# Side-chain swaps in a minibinder against a DUF2325 protein

The target was a bacterial DUF2325 domain-containing protein.

Target sequence: MCATLIGGMDRLKRDYINTARNSGVDLKVFTGKENRIADKVGNSKLVIVFTNKVSHAARREVMSYAKANDIPVQMLHSCGVSTLRQALDGFNA

Starting minibinder sequence: MTYKEFKDFALSYFEEEAKKGKNYIIYPVKKKIKSPNKGNHPSESEYKGKRRIKFFFEGILQYTIIIQ

Predicted starting complex, target first:
Amino acid sequence: MCATLIGGMDRLKRDYINTARNSGVDLKVFTGKENRIADKVGNSKLVIVFTNKVSHAARREVMSYAKANDIPVQMLHSCGVSTLRQALDGFNA
Amino acid sequence: MTYKEFKDFALSYFEEEAKKGKNYIIYPVKKKIKSPNKGNHPSESEYKGKRRIKFFFEGILQYTIIIQ
Repeated sequence: MCATLIGGMDRLKRDYINTARNSGVDLKVFTGKENRIADKVGNSKLVIVFTNKVSHAARREVMSYAKANDIPVQMLHSCGVSTLRQALDGFNA
Repeated sequence: MTYKEFKDFALSYFEEEAKKGKNYIIYPVKKKIKSPNKGNHPSESEYKGKRRIKFFFEGILQYTIIIQ
């Protein structure tokens, strides 16, 4: 399945993608203040937000898009690779 | 209250839960669900042993979250 991750540590981007792949998830990662993030979510079936490391503008934009497109949003209070892994394993269970 | 103000309120509520170190999922609202109460405040219940919070705007369900 496809998912989008918003926020987190830029230096961990590759690690986020790799750990998601190990759980069968194709992950798009946007750790900066990219513009028009809603256009980049695409056909993702899940949006994940690291609430401790995300801009307010990005969160508001992706929340609006997800609501309009009936996409669940998982909010995680820490941005470690193991936090993401546990969240993805829990979602697929 | 306006819908914009309602959304700001809901997002602030979600952020308060994040400050408590909570993870949560906001589920899509797939069909129109009306409350007999026309308030714009959250309604809390239990779902599978977890806290479930529903947010209504003018009596219509807008967000359902599960605190994990």

All structures and outcomes were computed rather than measured, with each effect judged by comparing the predicted interfaces of two designs.

## Round 1: A18I and Y24F

Together, A18I and Y24F were predicted to be advantageous. In the binder's first helix, A18 had rested against target T51, and the longer isoleucine also reached target R59. On the first strand, F24 kept the tyrosine's backbone hydrogen bond and packing with target M75, although binder L11, G21 and N23 lost contacts. Greater hydrophobicity may have suited this patch, but neither swap was tested alone. Both entered the working design.

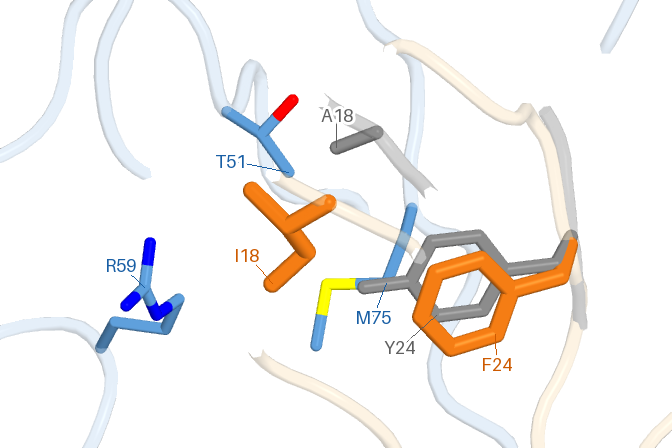
Y24F and A18I near target T51, R59 and M75, with old side chains gray, new ones orange and target residues blue. These views use one predicted model apiece and draw its polar contacts as dashes; only those that persist from model to model count as bonds in the text.

## Round 2: I18D and Q62E

I18D with Q62E was predicted to be tolerated, leaving the ranking about level. Binder D18 formed a salt bridge with target R59 and hydrogen bonds to target T51 and H77, while E62, on the binder's fourth strand, paired with target K67. However, binder E15 lost its own bridge to R59, so gains and losses may have cancelled. Neither swap was kept.

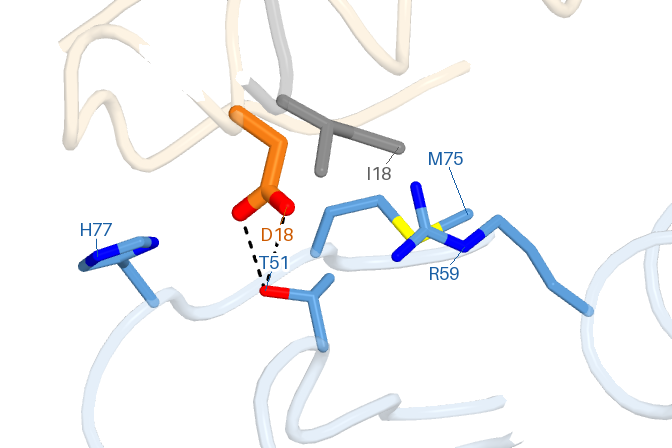
I18D with target T51, R59, M75 and H77.

## Round 3: V29I

The single swap V29I ranked higher. This loop valine had only grazed target D70, whereas isoleucine, one carbon larger, settled against it. Nearby, binder I26 gained contact with target M75, and binder P28 traded contact with target P72 for packing and a backbone hydrogen bond with target K67. The added bulk plausibly helped seat the end of the strand, and I29 joined the working design.

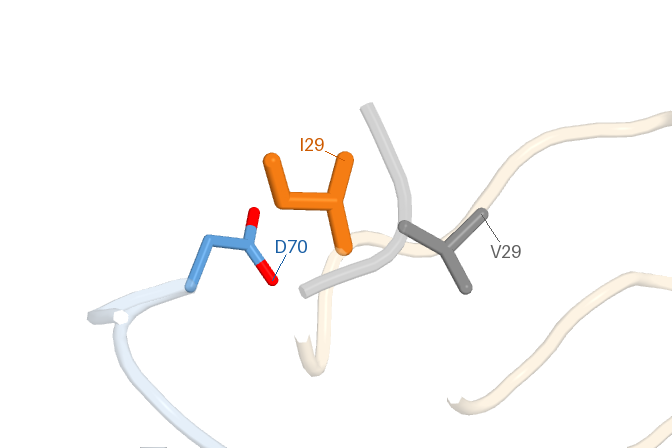
V29I beside target D70.

## Round 4: G21S and I25Q

G21S and I25Q were predicted to be severely damaging. The variant could not be placed reliably, leaving only the old contacts as evidence. Binder G21 had lain in a loop at the edge of target H77, while I25, on the first strand, had nestled against target P72, Q74 and F91. A polar amide may suit that largely nonpolar patch poorly, or the loop may have needed glycine's flexibility. Both swaps were dropped.

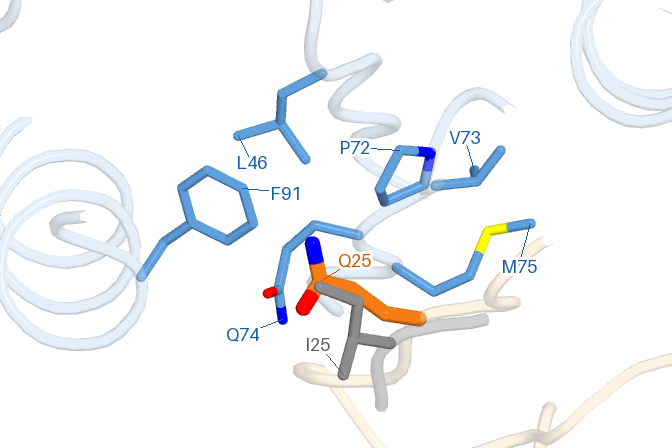
I25Q laid onto the earlier pose, near target L46, P72, Q74 and F91.

## Round 5: E15Q and K30Q

With E15Q and K30Q, the design ranked far lower. In the first helix, the salt bridge from E15 to target R59 gave way to a hydrogen bond. Binder Q30, in a loop, lay more firmly against target D70 than the lysine had, but binder P28 lost its hydrogen bond to target K67. Each swap removed a charge near an opposite one on the target, which may explain the drop. The working design was unchanged.

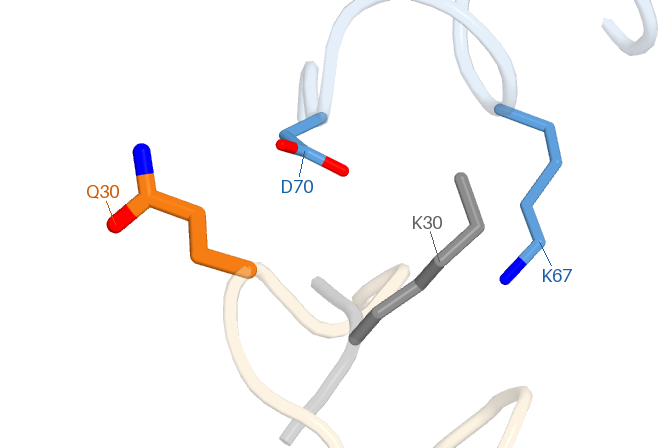
K30Q next to target K67 and D70.

## Round 6: F24Y and I26V

F24Y combined with I26V was predicted to be very harmful. Both first-strand positions kept their backbone pairing, with target M75 and V73 respectively. The shorter V26 still met target M63 but no longer reached M75, and binder P28 lost its hydrogen bond to target K67. These modest changes did not clearly explain so large a fall or show which swap caused it, and both were discarded.

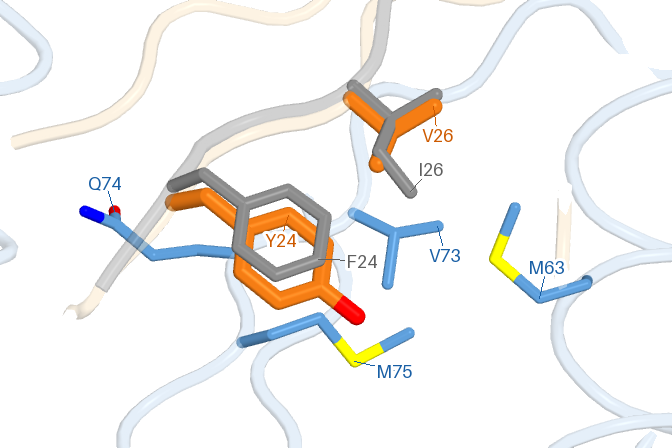
I26V and F24Y with target M63, V73, Q74 and M75.

## Round 7: K22R, I25V, P28V and Y63N

The variant carrying K22R, I25V, P28V and Y63N ranked much lower and was set aside. Its position on the target was uncertain. Binder K22 had scarcely reached target M75, but binder I25 had covered the patch around target F91, P28 had lain against target K67, D70 and I71, and binder Y63 had flanked K67. Disturbing several packing residues at once probably cost too much.

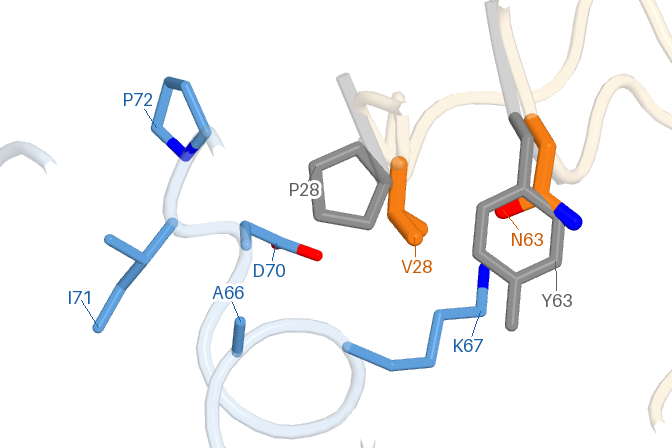
P28V and Y63N overlaid on the earlier pose, by target A66, K67, D70 and I71.

## Round 8: I18D and F24Y

Pairing I18D with F24Y was predicted to be damaging. Binder D18 again bridged to target R59, and Y24 kept its contacts with target M75 while adding a backbone hydrogen bond to target Q74. The contacts alone did not explain the decline, though both swaps put polar groups where shedding water may be costly. The working design retained I18 and F24.

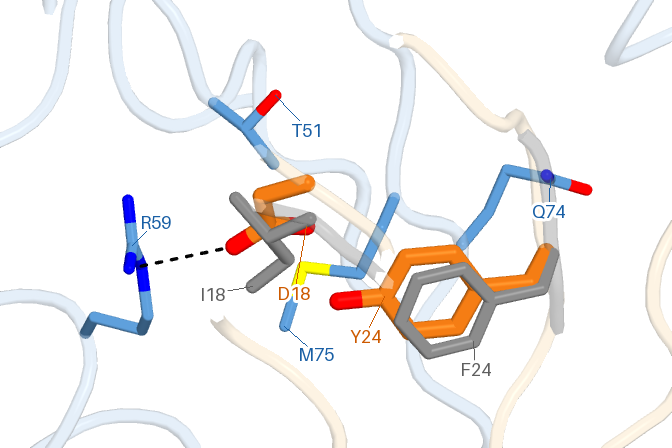
F24Y and I18D among target T51, R59, Q74 and M75.

## Round 9: F24L and Q62W

A lower rank followed F24L and Q62W. Leucine preserved the backbone pairing and packing with target M75, but neighbouring binder I25 slipped off target P72. Tryptophan lay against target K67 at the expense of the glutamine's side-chain hydrogen bond. Losing either that bond or the aromatic ring at binder position 24 could have been responsible, and neither swap was adopted.

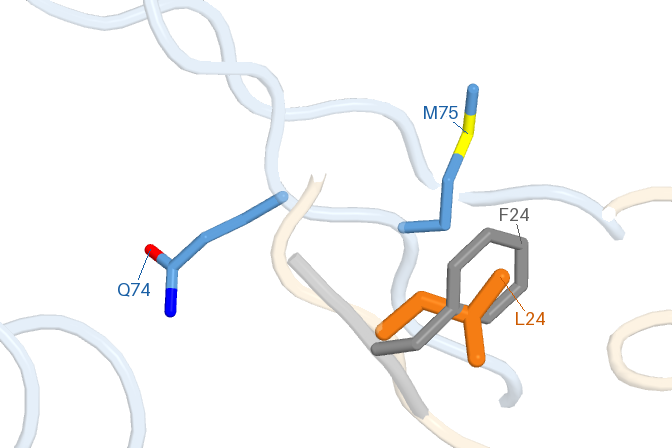
F24L beside target Q74 and M75.

## Round 10: L11R, E15A, I25M and Y63A

L11R, E15A, I25M and Y63A were together predicted to be highly damaging. No dependable binding arrangement emerged. The alanines removed the carboxylate that had paired with target R59 and the ring that had leaned on target K67. Arginine added positive charge near target R60, and flexible methionine replaced the branched residue facing target F91. Any of these might have contributed, and all were rejected.

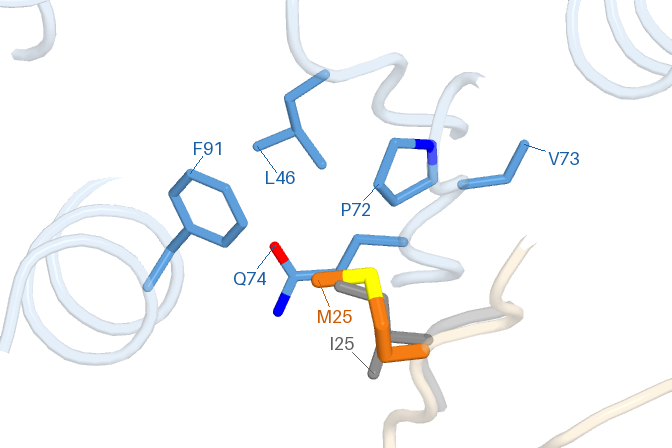
I25M with target L46, P72, Q74 and F91.

## Round 11: K7Q, F24N, P28F and Y63E

The design ranked far lower after K7Q, F24N, P28F and Y63E, and none was carried forward. The prediction gave no trustworthy placement. Binder K7 had been peripheral, just brushing target S64. Likelier causes were the loss of aromatic rings against target M75 and K67, or a bulky phenylalanine replacing the compact proline beside target I71.

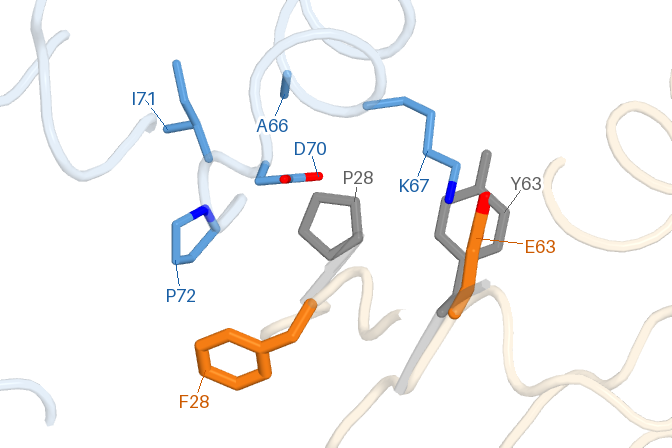
P28F and Y63E superimposed on the earlier pose, near target A66, K67, D70 and I71.

## Round 12: L11Y

On its own, L11Y was predicted to be strongly harmful. This first-helix leucine had made only glancing contact with target R60 and M63, and tyrosine found no lasting partner. The binder shifted, separating its F14 from target M63, its I18 from target R59 and its I25 from target P72. The larger ring apparently could not be accommodated in the original pose, so L11 stayed.

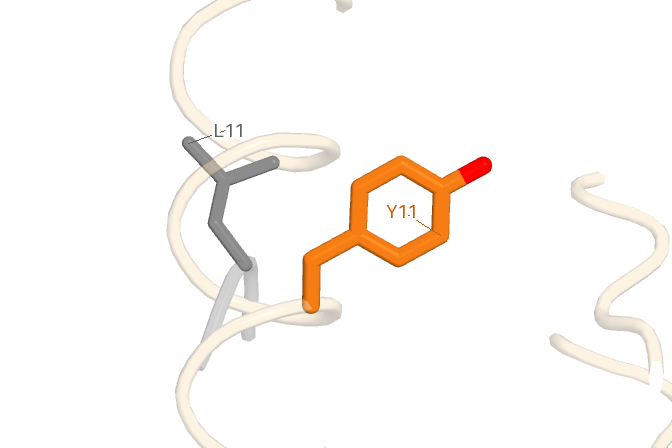
L11Y with the old binder laid onto the new pose and no target residue near enough to draw.

## Round 13: G21L, F24L, P28E and K30W

G21L, F24L, P28E and K30W ranked much lower as a group and were not retained. The complex was too uncertain for new contacts to be read. Glutamate introduced negative charge where binder P28 had touched target D70, while tryptophan removed a positive charge near that same aspartate. Repulsion was one possible cause, alongside a stiffer loop near target H77 and the lost ring against target M75.

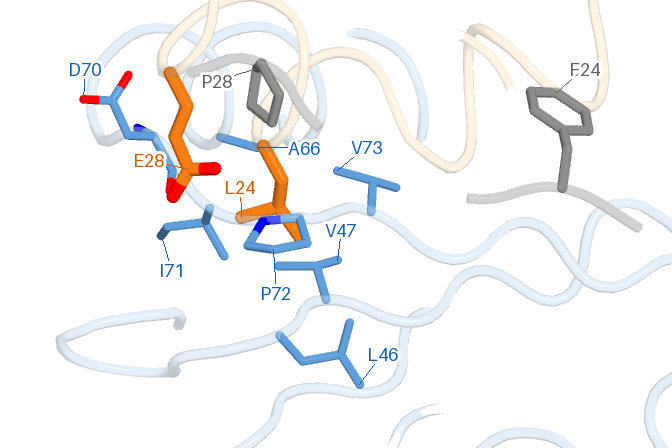
P28E and F24L placed on the earlier pose, with target L46, A66, D70, I71 and V73.

## Round 14: Y3R and P28I

Y3R and P28I were predicted to be markedly damaging. In the first helix, Y3 had skimmed target K67, whereas arginine made no consistent contact. Binder I28 lay against target A66, K67 and D70 but lacked the proline's contact with target I71 and its backbone hydrogen bond to K67. Binder Q62 also lost its backbone bond to K67. A new salt bridge from binder K30 to target D70 evidently did not compensate, and the working design stood.

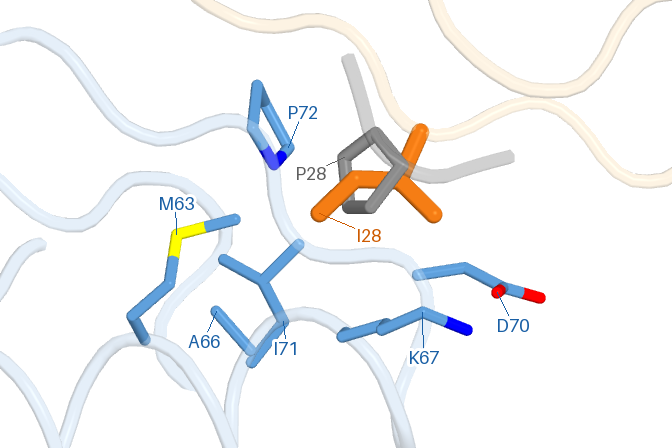
P28I among target A66, K67, D70 and I71.

## Round 15: N23H and K30A

With the loop swaps N23H and K30A, the binder ranked far lower. Histidine stayed against target L76 but lost the asparagine's hydrogen bond to the backbone of target H77. Alanine touched target A68 and bonded through its backbone to target D70, while the backbone bond to target K67 passed from binder P28 to I29. The missing H77 bond or the lost lysine charge may have mattered, and both swaps were abandoned.

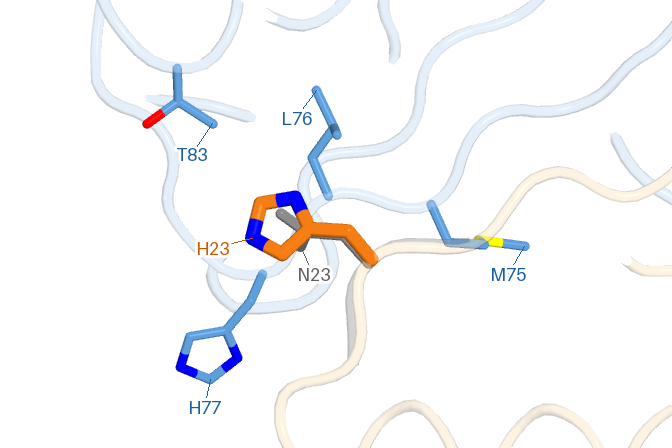
N23H near target M75, L76, H77 and T83.

## Round 16: K7R, E17Q, I26V and P42I

K7R, E17Q, I26V and P42I were jointly predicted to be helpful. Binder R7 sat near the like charge of target R60, and V26 again lost target M75 while keeping M63 and V73. Binder positions 17 and 42, in the first helix and second strand, had no stable target partner before or after.

Binder P28 lost its contact with target D70 and its bond to target K67, but the first helix engaged more fully: its D8 bridged to target R60, its L11 met target M63 and its E15 reached target H56. That closer fit may explain the gain, although no single swap could be credited. All four were kept.

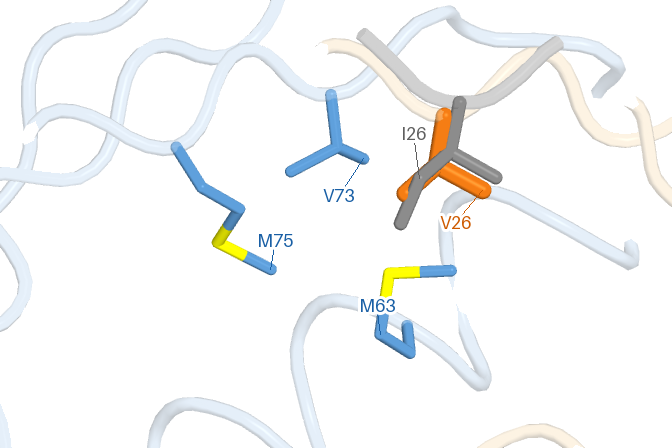
I26V with target M63, V73 and M75.

## The final design and what the predictions favored

The working design after round 16 was the best overall and ranked far higher than the start, with a confidently predicted interface. It carried K7R, E17Q, A18I, Y24F, I26V, V29I and P42I.

Final sequence: MTYKEFRDFALSYFEEQIKKGKNFIVYPIKKKIKSPNKGNHISESEYKGKRRIKFFFEGILQYTIIIQ

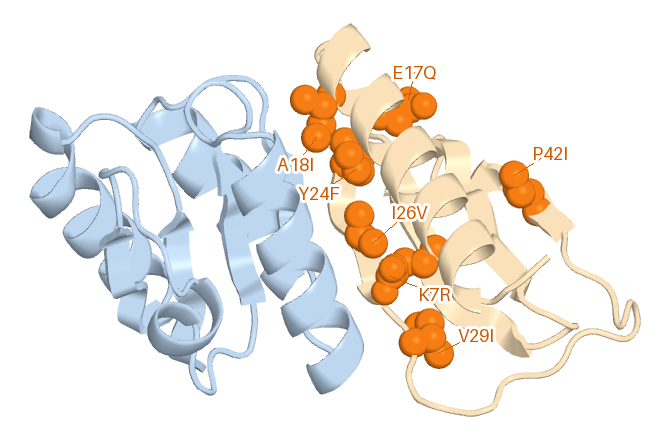
The whole final complex, with the target pale blue, the binder pale orange and side chains that differ from the start as orange spheres.

The predictions favored a binder strand paired through its backbone with target V73 and M75 and lined with nonpolar side chains: phenylalanine at 24, isoleucine at 25, a branched aliphatic residue at 26 and proline at 28. Valine at 26 appeared in both a gain and a heavy loss, so its value remained unsettled. Isoleucine at binder position 29 was the only improvement isolated by a single swap.

Along the binder's helix, the favored design placed acidic D8 and E15 opposite target R60 and R59, with hydrophobic L11 and F14 against target M63 and I18 against target T51. At the margins, binder N23 offered an amide to the backbone of target H77, while binder Q62 and Y63 held target K67.

The clearest swap to avoid was tyrosine at binder position 11. Grouped swaps also argued, less directly, against neutralizing binder E15 or replacing its F24, I25, P28, K30 or Y63. Extra salt bridges did not reliably raise the ranking, and the predictions favored preserving the nonpolar packing and the charge pairs around it together.